# Changes to a minibinder against an ERCC4 domain-containing protein

The target was an ERCC4 domain-containing protein from Nitratifractor.

Target sequence: MPVIAEGTPPTRLVFTFPEDWRVSKFDASSFYRDRVQWLEGMKAVDILAAHDDLLQLIEIKDFRGHSRQNLAKQQNGRLLNDVAKKFVDTFAAMIGAKRLGLEEFAPFYTLLCTREEAKVEVILFLERDLSEKALRHYKLTLADLTLKLRHLMSAYNVRCRVLDRRHLPASTPWKVK

Starting binder, 72 residues: MEFVEELKRELEGVETFSEKARKKLKLYLKLAIFDYRKYEKTGKEDDYQELKRTVKAIIRVIKFIKEEQAEQ

In silico complex, binder last:
Amino acid sequence: MPVIAEGTPPTRLVFTFPEDWRVSKFDASSFYRDRVQWLEGMKAVDILAAHDDLLQLIEIKDFRGHSRQNLAKQQNGRLLNDVAKKFVDTFAAMIGAKRLGLEEFAPFYTLLCTREEAKVEVILFLERDLSEKALRHYKLTLADLTLKLRHLMSAYNVRCRVLDRRHLPASTPWKVK
Amino acid sequence: MEFVEELKRELEGVETFSEKARKKLKLYLKLAIFDYRKYEKTGKEDDYQELKRTVKAIIRVIKFIKEEQAEQ
């Protein structure tokens, strides 16, 4: 079973995928580090995951234990704009991987670039230690952020999700602890 | 579709929202329209669920704004 960890104990997040899923810790791959990043400023998502006709790009943001500095960038749109750019830069990297014929990434770029019926989901996995009341007050609920992300990503015909561990749909095939 | 009827009900009174809130709501409603047209074209269950998700998110945002206004 593919396992990807993000962060350090005790707050480390551990993503566990079913055995038949194709998974890459993309921002740690040699292709990203040695080729994509050669162009200054290029970003990437943390995880590429694929199964059947589904491609998921997962960006992880863990703000637990961080003070109001992270609140400001959530409120002013900088967080979601930065996250959206990571998704788009990853699209560009997958075009590169396809044109180079990199077999490691074929499950991902085939779904993104070749299969029009494929479902492409961009997921912000966002952990916060703010109360639901505070999130409603600041207009930073998962619903608010999902709608904002949908707007930013509207050119790409992708599905957008903003999730955390307490709001992971029961139908989700992978787990996070 | 029950969630569409709920959206229609919740849209009552949004004219009292701030200009900033109304502009954002207009953008969000365009997303729902896009999802509706996609489901109308494809008939796929996945597209129906995406439309439902979008509409429910919009409803929650509207309800939060109304609750905030009522507390003031």

All structures and binding effects described here were predicted by computation, not measured in a laboratory.

## L31D

L31D, in the binder's second helix, ranked worse than the starting design. The leucine had rested against the target's R150. Aspartate could in principle pair with that arginine, but the mutant could not be placed reliably on the target, so its contacts were unknown. The starting design was kept.

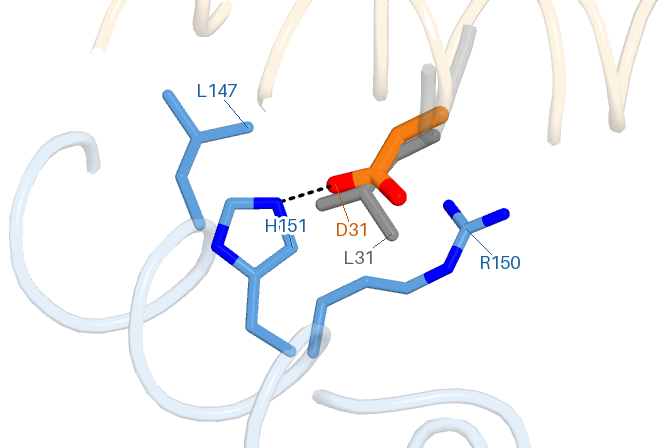
L31D is shown near the target's L147, R150 and H151, with the old side chain gray, the new one orange and target residues blue. These views use one predicted model apiece and draw its polar contacts as dashes; the discussion ignores those that don't recur across predictions.

## Y28W

Y28W, also in the second helix, was predicted to be neutral and was not adopted. Tyrosine and tryptophan both lay against the target's L147. Either aromatic side chain apparently covered this leucine adequately, and the larger one found no new partner.

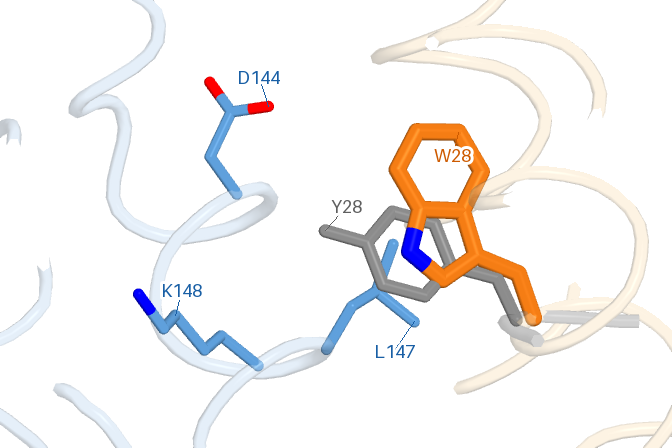
Y28W is shown with the target's D144, L147 and K148.

## E68Y

E68Y, near the end of the binder's third helix, left predicted binding about the same. The glutamate's salt bridge to the target's K139 gave way to a glancing contact between tyrosine and the target's H137. Elsewhere, binder residues K24 and Y28 gained a salt bridge and a hydrogen bond, respectively, to the target's D144. Either the original bridge mattered little or these gains offset its loss. E68 was retained.

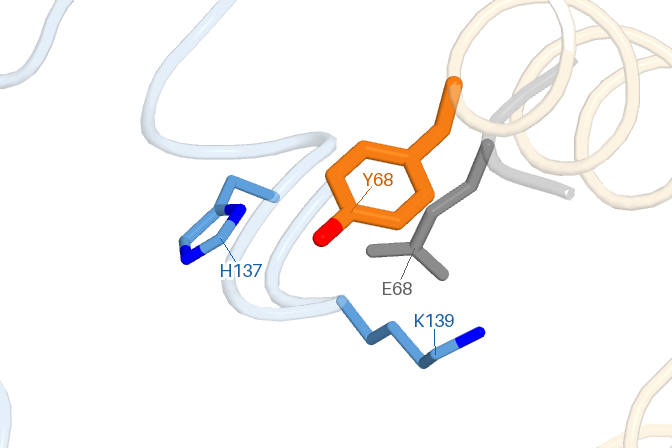
E68Y is shown with the target's H137 and K139.

## L27I

With L27I, in the second helix, predicted binding was stronger than for the starting design. Both side chains touched the target's H151, so the contacts did not explain the gain. Isoleucine branches closer to the backbone and may have fitted the histidine more closely. This mutant became the best design so far.

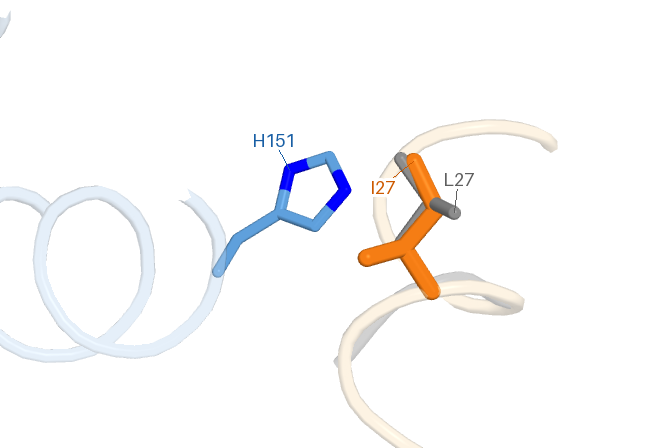
L27I is shown with the target's H151.

## A57L

A57L, in the third helix, was predicted to be beneficial. Alanine had met the target's A143 and L147; leucine kept both and also reached T146, probably filling spare room along that target helix. The binder's K24 also exchanged an unfavorable approach to the target's K148 for a salt bridge with D144, while the binder's Y28 settled against K148. The best design so far now carried L27I and A57L.

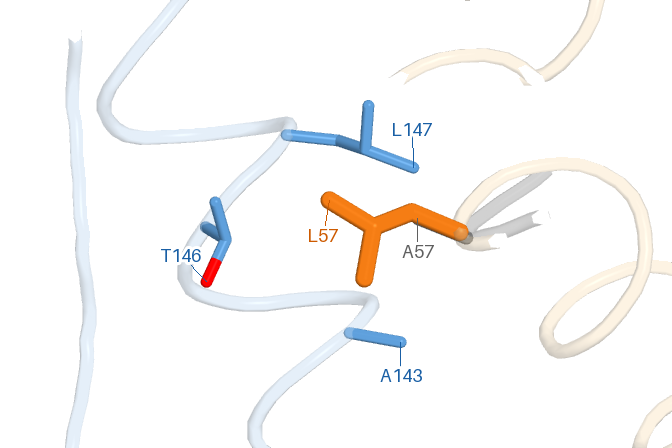
A57L is shown with the target's A143, T146 and L147.

## R53N

R53N, in the third helix, ranked level with the best design so far and was dropped. The arginine had pressed against the target's R161 despite their shared positive charge, whereas asparagine only grazed it. The binder's E50 gained a salt bridge to the target's R150, and the binder's D46 gained a backbone hydrogen bond to the target's R159 but lost packing against K119. Relief from repulsion may have been balanced by lost surface contact.

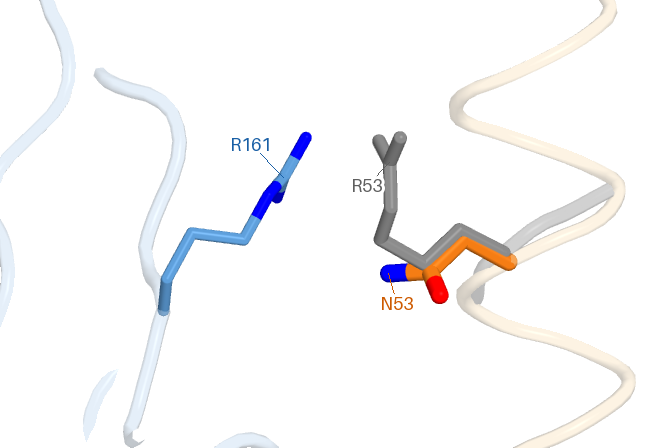
R53N is shown with the target's R161.

## L31N

L31N made predicted binding much weaker, and leucine stayed. Asparagine still touched the target's R150, but the binder's K24 lost its bridge to the target's D144 and moved back toward the like-charged K148. Together with the aspartate result, this suggested that position 31 needed a nonpolar surface against the arginine's hydrocarbon stem, which a short polar side chain supplies poorly.

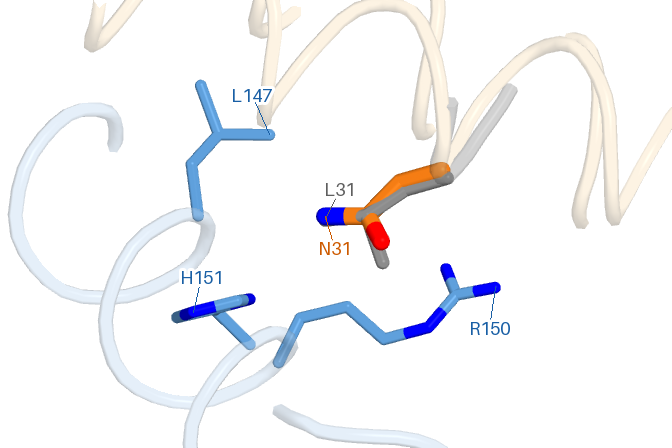
L31N is shown with the target's L147, R150 and H151.

## L57W

The L57W mutant was far inferior by the score to the best design so far and was discarded. Tryptophan kept leucine's contacts with the target's A143, T146 and L147 and extended to R161. However, the binder's Y28 left the target's K148, and the binder's K24 traded its D144 bridge for proximity to K148. The bulky ring probably overfilled the space and disturbed how the neighboring helix sat.

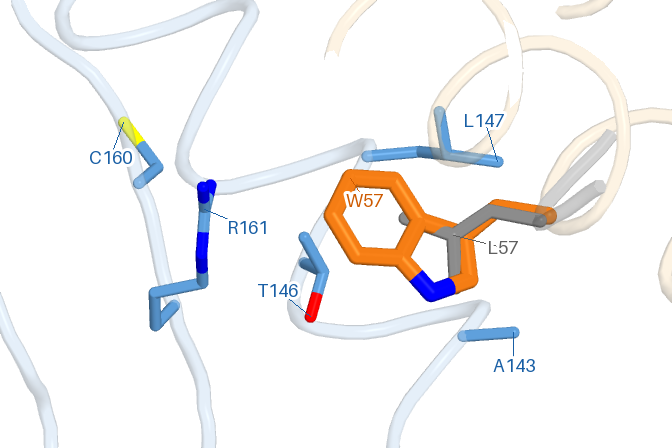
L57W is shown with the target's A143, T146, L147, C160 and R161.

## Y28K

Y28K was predicted to be deleterious and was not kept. In the best design so far, the tyrosine lay against the target's L147 and K148 and formed a hydrogen bond with D144. Lysine retained only the L147 contact, and the bridge from the binder's K24 to D144 also disappeared. A flexible, positive side chain seemed a poor substitute for a ring next to the target's own lysine.

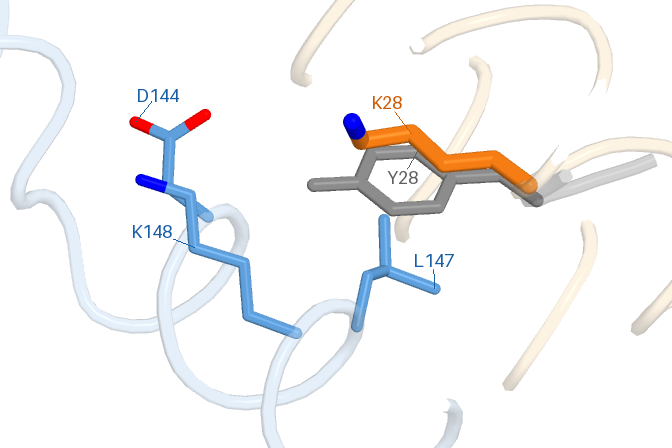
Y28K is shown with the target's D144, L147 and K148.

## D47W

Predicted binding was essentially unchanged by D47W, early in the third helix. Aspartate had formed a salt bridge with the target's R159, and tryptophan lay against that arginine instead. The binder's D46 and E50 gained bridges to the target's R159 and R150, respectively, and the binder's L31 reached the target's L147. Neighboring acids may thus have made up for the missing charge. The change was not carried forward.

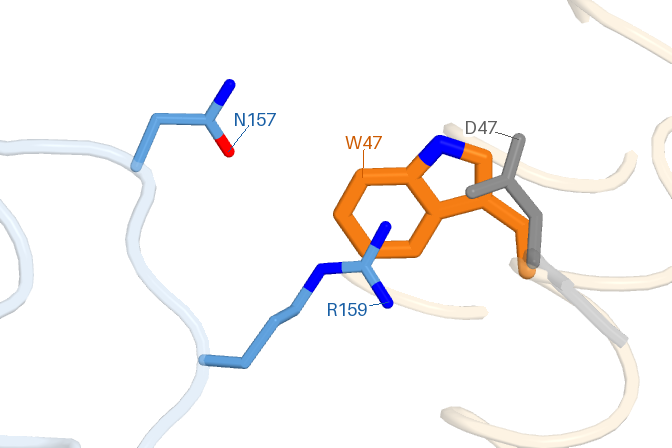
D47W is shown with the target's N157 and R159.

## Y28M

Y28M ranked worse than the best design so far, so tyrosine remained. Like lysine, methionine stayed against the target's L147 but lost the K148 contact and the hydrogen bond to D144. Because methionine is uncharged, repulsion could not account for both results. The earlier tolerance of tryptophan pointed instead to a preference for a broad aromatic face.

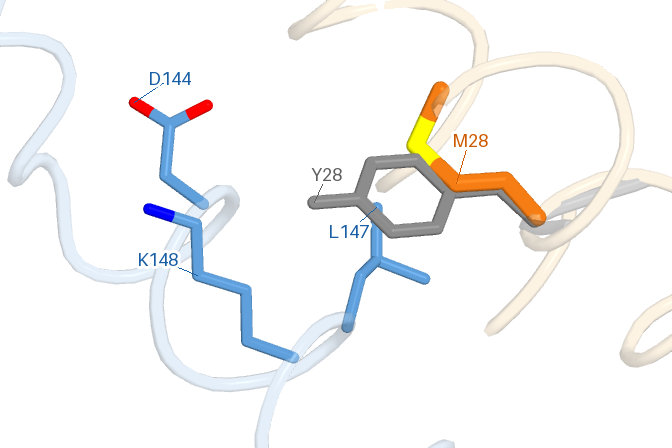
Y28M is shown with the target's D144, L147 and K148.

## K24R

K24R, in the second helix, was predicted to be neutral and was set aside. Arginine preserved the lysine's salt bridge to the target's D144 and also reached K139, adding contact but bringing positive charges together. The binder's L31 picked up the target's L147 as well. These effects may have canceled, or simply been small.

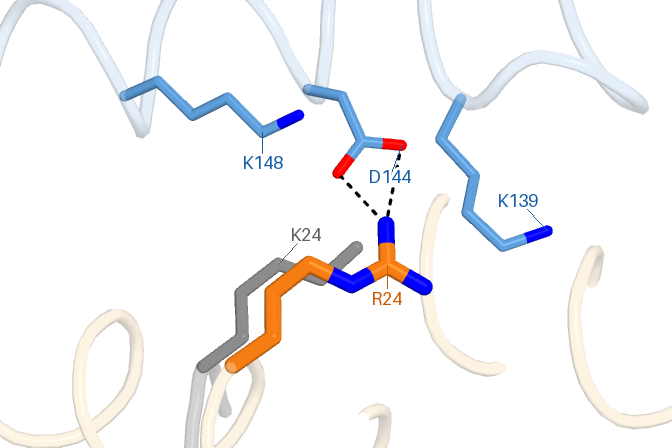
K24R is shown with the target's K139, D144 and K148.

## L31F

The L31F mutant was superior by the score to the best design so far. Where leucine had met the target's R150, phenylalanine spanned R150 and H151. A flat, nonpolar ring suits both arginine and histidine, which could explain why it helped where small polar residues had hurt.

The binder's F34 also reached the target's N157, and the binder's D46 and E50 gained salt bridges to the target's R159. The gain came despite the binder's K24 losing its bridge to D144 and its Y28 leaving K148. L31F joined L27I and A57L in the best design so far.

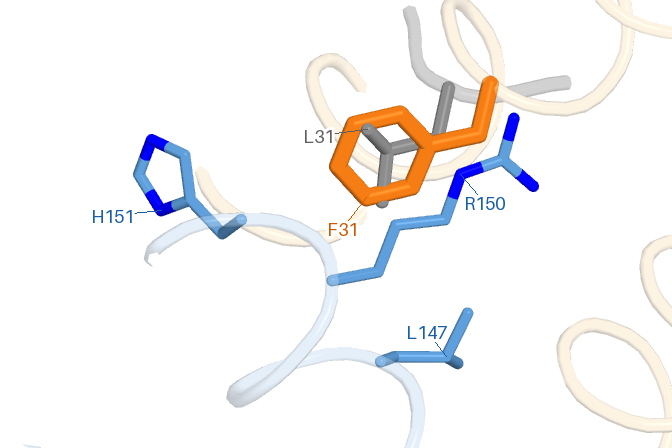
L31F is shown with the target's L147, R150 and H151.

## V61L

Predicted binding was weaker with V61L, in the third helix, and valine was retained. Leucine kept valine's contacts with the target's A143 and D144 and added L147. The contacts alone did not explain the loss, although the longer side chain may have crowded an already snug site.

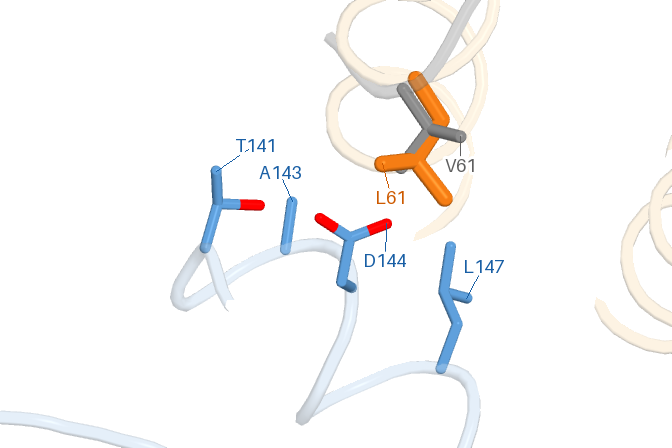
V61L is shown with the target's T141, A143, D144 and L147.

## R60V

R60V, in the same helix, ranked about even with the best design so far and was not adopted. Arginine and valine each touched the target's A143, and in the mutant the binder's V61 also reached the target's L147. The arginine's charge and length seemed dispensable beside this small nonpolar residue.

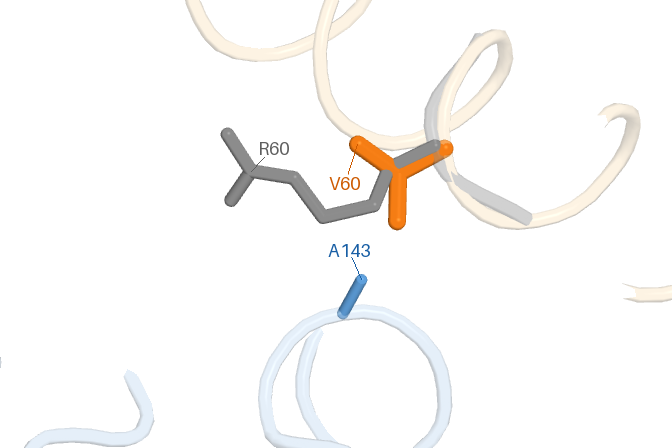
R60V is shown with the target's A143.

## E50L

E50L, in the third helix, was predicted to be strongly deleterious and was rejected. Glutamate had lain along the target's R159 and formed salt bridges with both R159 and R161. Leucine preserved the packing but neither bridge. This basic strand surface most likely needed a negative charge here, and nonpolar contact could not replace it.

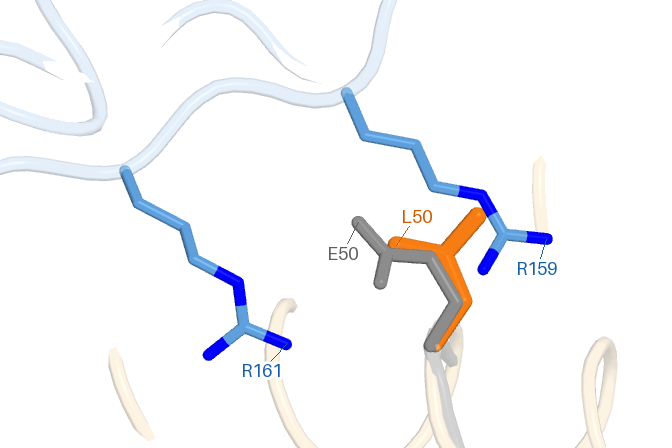
E50L is shown with the target's R159 and R161.

## L57V

L57V ranked worse than the best design so far, and leucine stayed. Valine touched the target's A143 and L147 but, like the original alanine, fell short of T146. A new contact between the binder's V61 and the target's L147 did not make up the difference. With tryptophan apparently too large, leucine looked the best size among those tried.

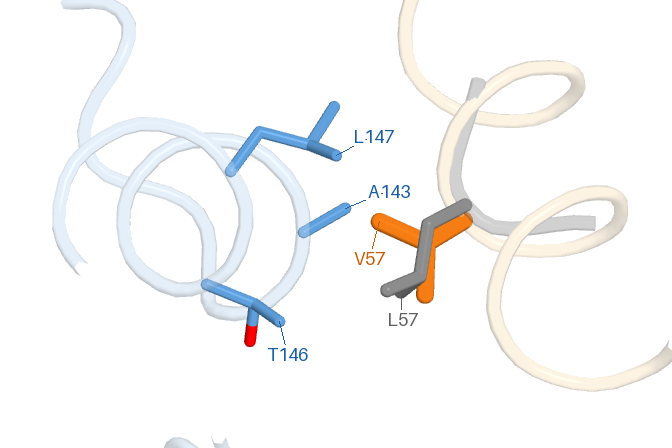
L57V is shown with the target's A143, T146 and L147.

## E68D

E68D had no clear effect on predicted binding and was not kept. The shorter aspartate maintained the salt bridge to the target's K139. Along with the neutral tyrosine mutant, this suggested a permissive position at the edge of the interface.

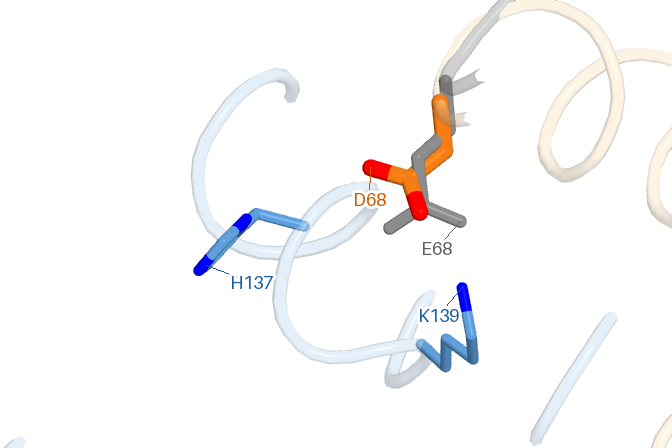
E68D is shown with the target's H137 and K139.

## The final design

The best design overall combined L27I, A57L and L31F. It ranked far better than the starting design, and its interface was predicted with confidence.

Final sequence: MEFVEELKRELEGVETFSEKARKKLKIYLKFAIFDYRKYEKTGKEDDYQELKRTVKLIIRVIKFIKEEQAEQ

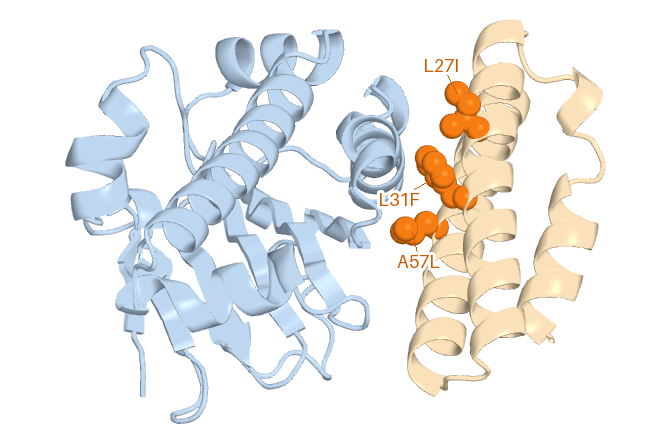
The final complex is shown with the target pale blue, the binder pale orange and the side chains that differ from the start as orange spheres.

## What the predictions favored

The predictions favored closely fitted nonpolar side chains along the target helix running through A143, T146, L147, R150 and H151. On the binder, that meant isoleucine at 27, an aromatic residue at 28, phenylalanine at 31, leucine at 57 and valine at 61. They disfavored short polar residues at 31, lysine or methionine at 28, leucine at 61, and either smaller residues or tryptophan at 57. Reaching more target residues did not by itself improve predicted binding.

The target's basic strand surface called for an acid at binder position 50, facing R159 and R161. The binder's D46 and D47 added salt bridges nearby, though D47 could be replaced by tryptophan. Binder positions 24, 53, 60 and 68 also tolerated the changes tried, without benefit. The binder's D35 and T54 made polar contacts with the target's R150, while its F34, I58 and F64 added packing, but these positions were never varied.

Overall, the predictions favored keeping the acid at 50 and the aromatic residues at 28 and 31, and filling the space along the target helix without crowding it.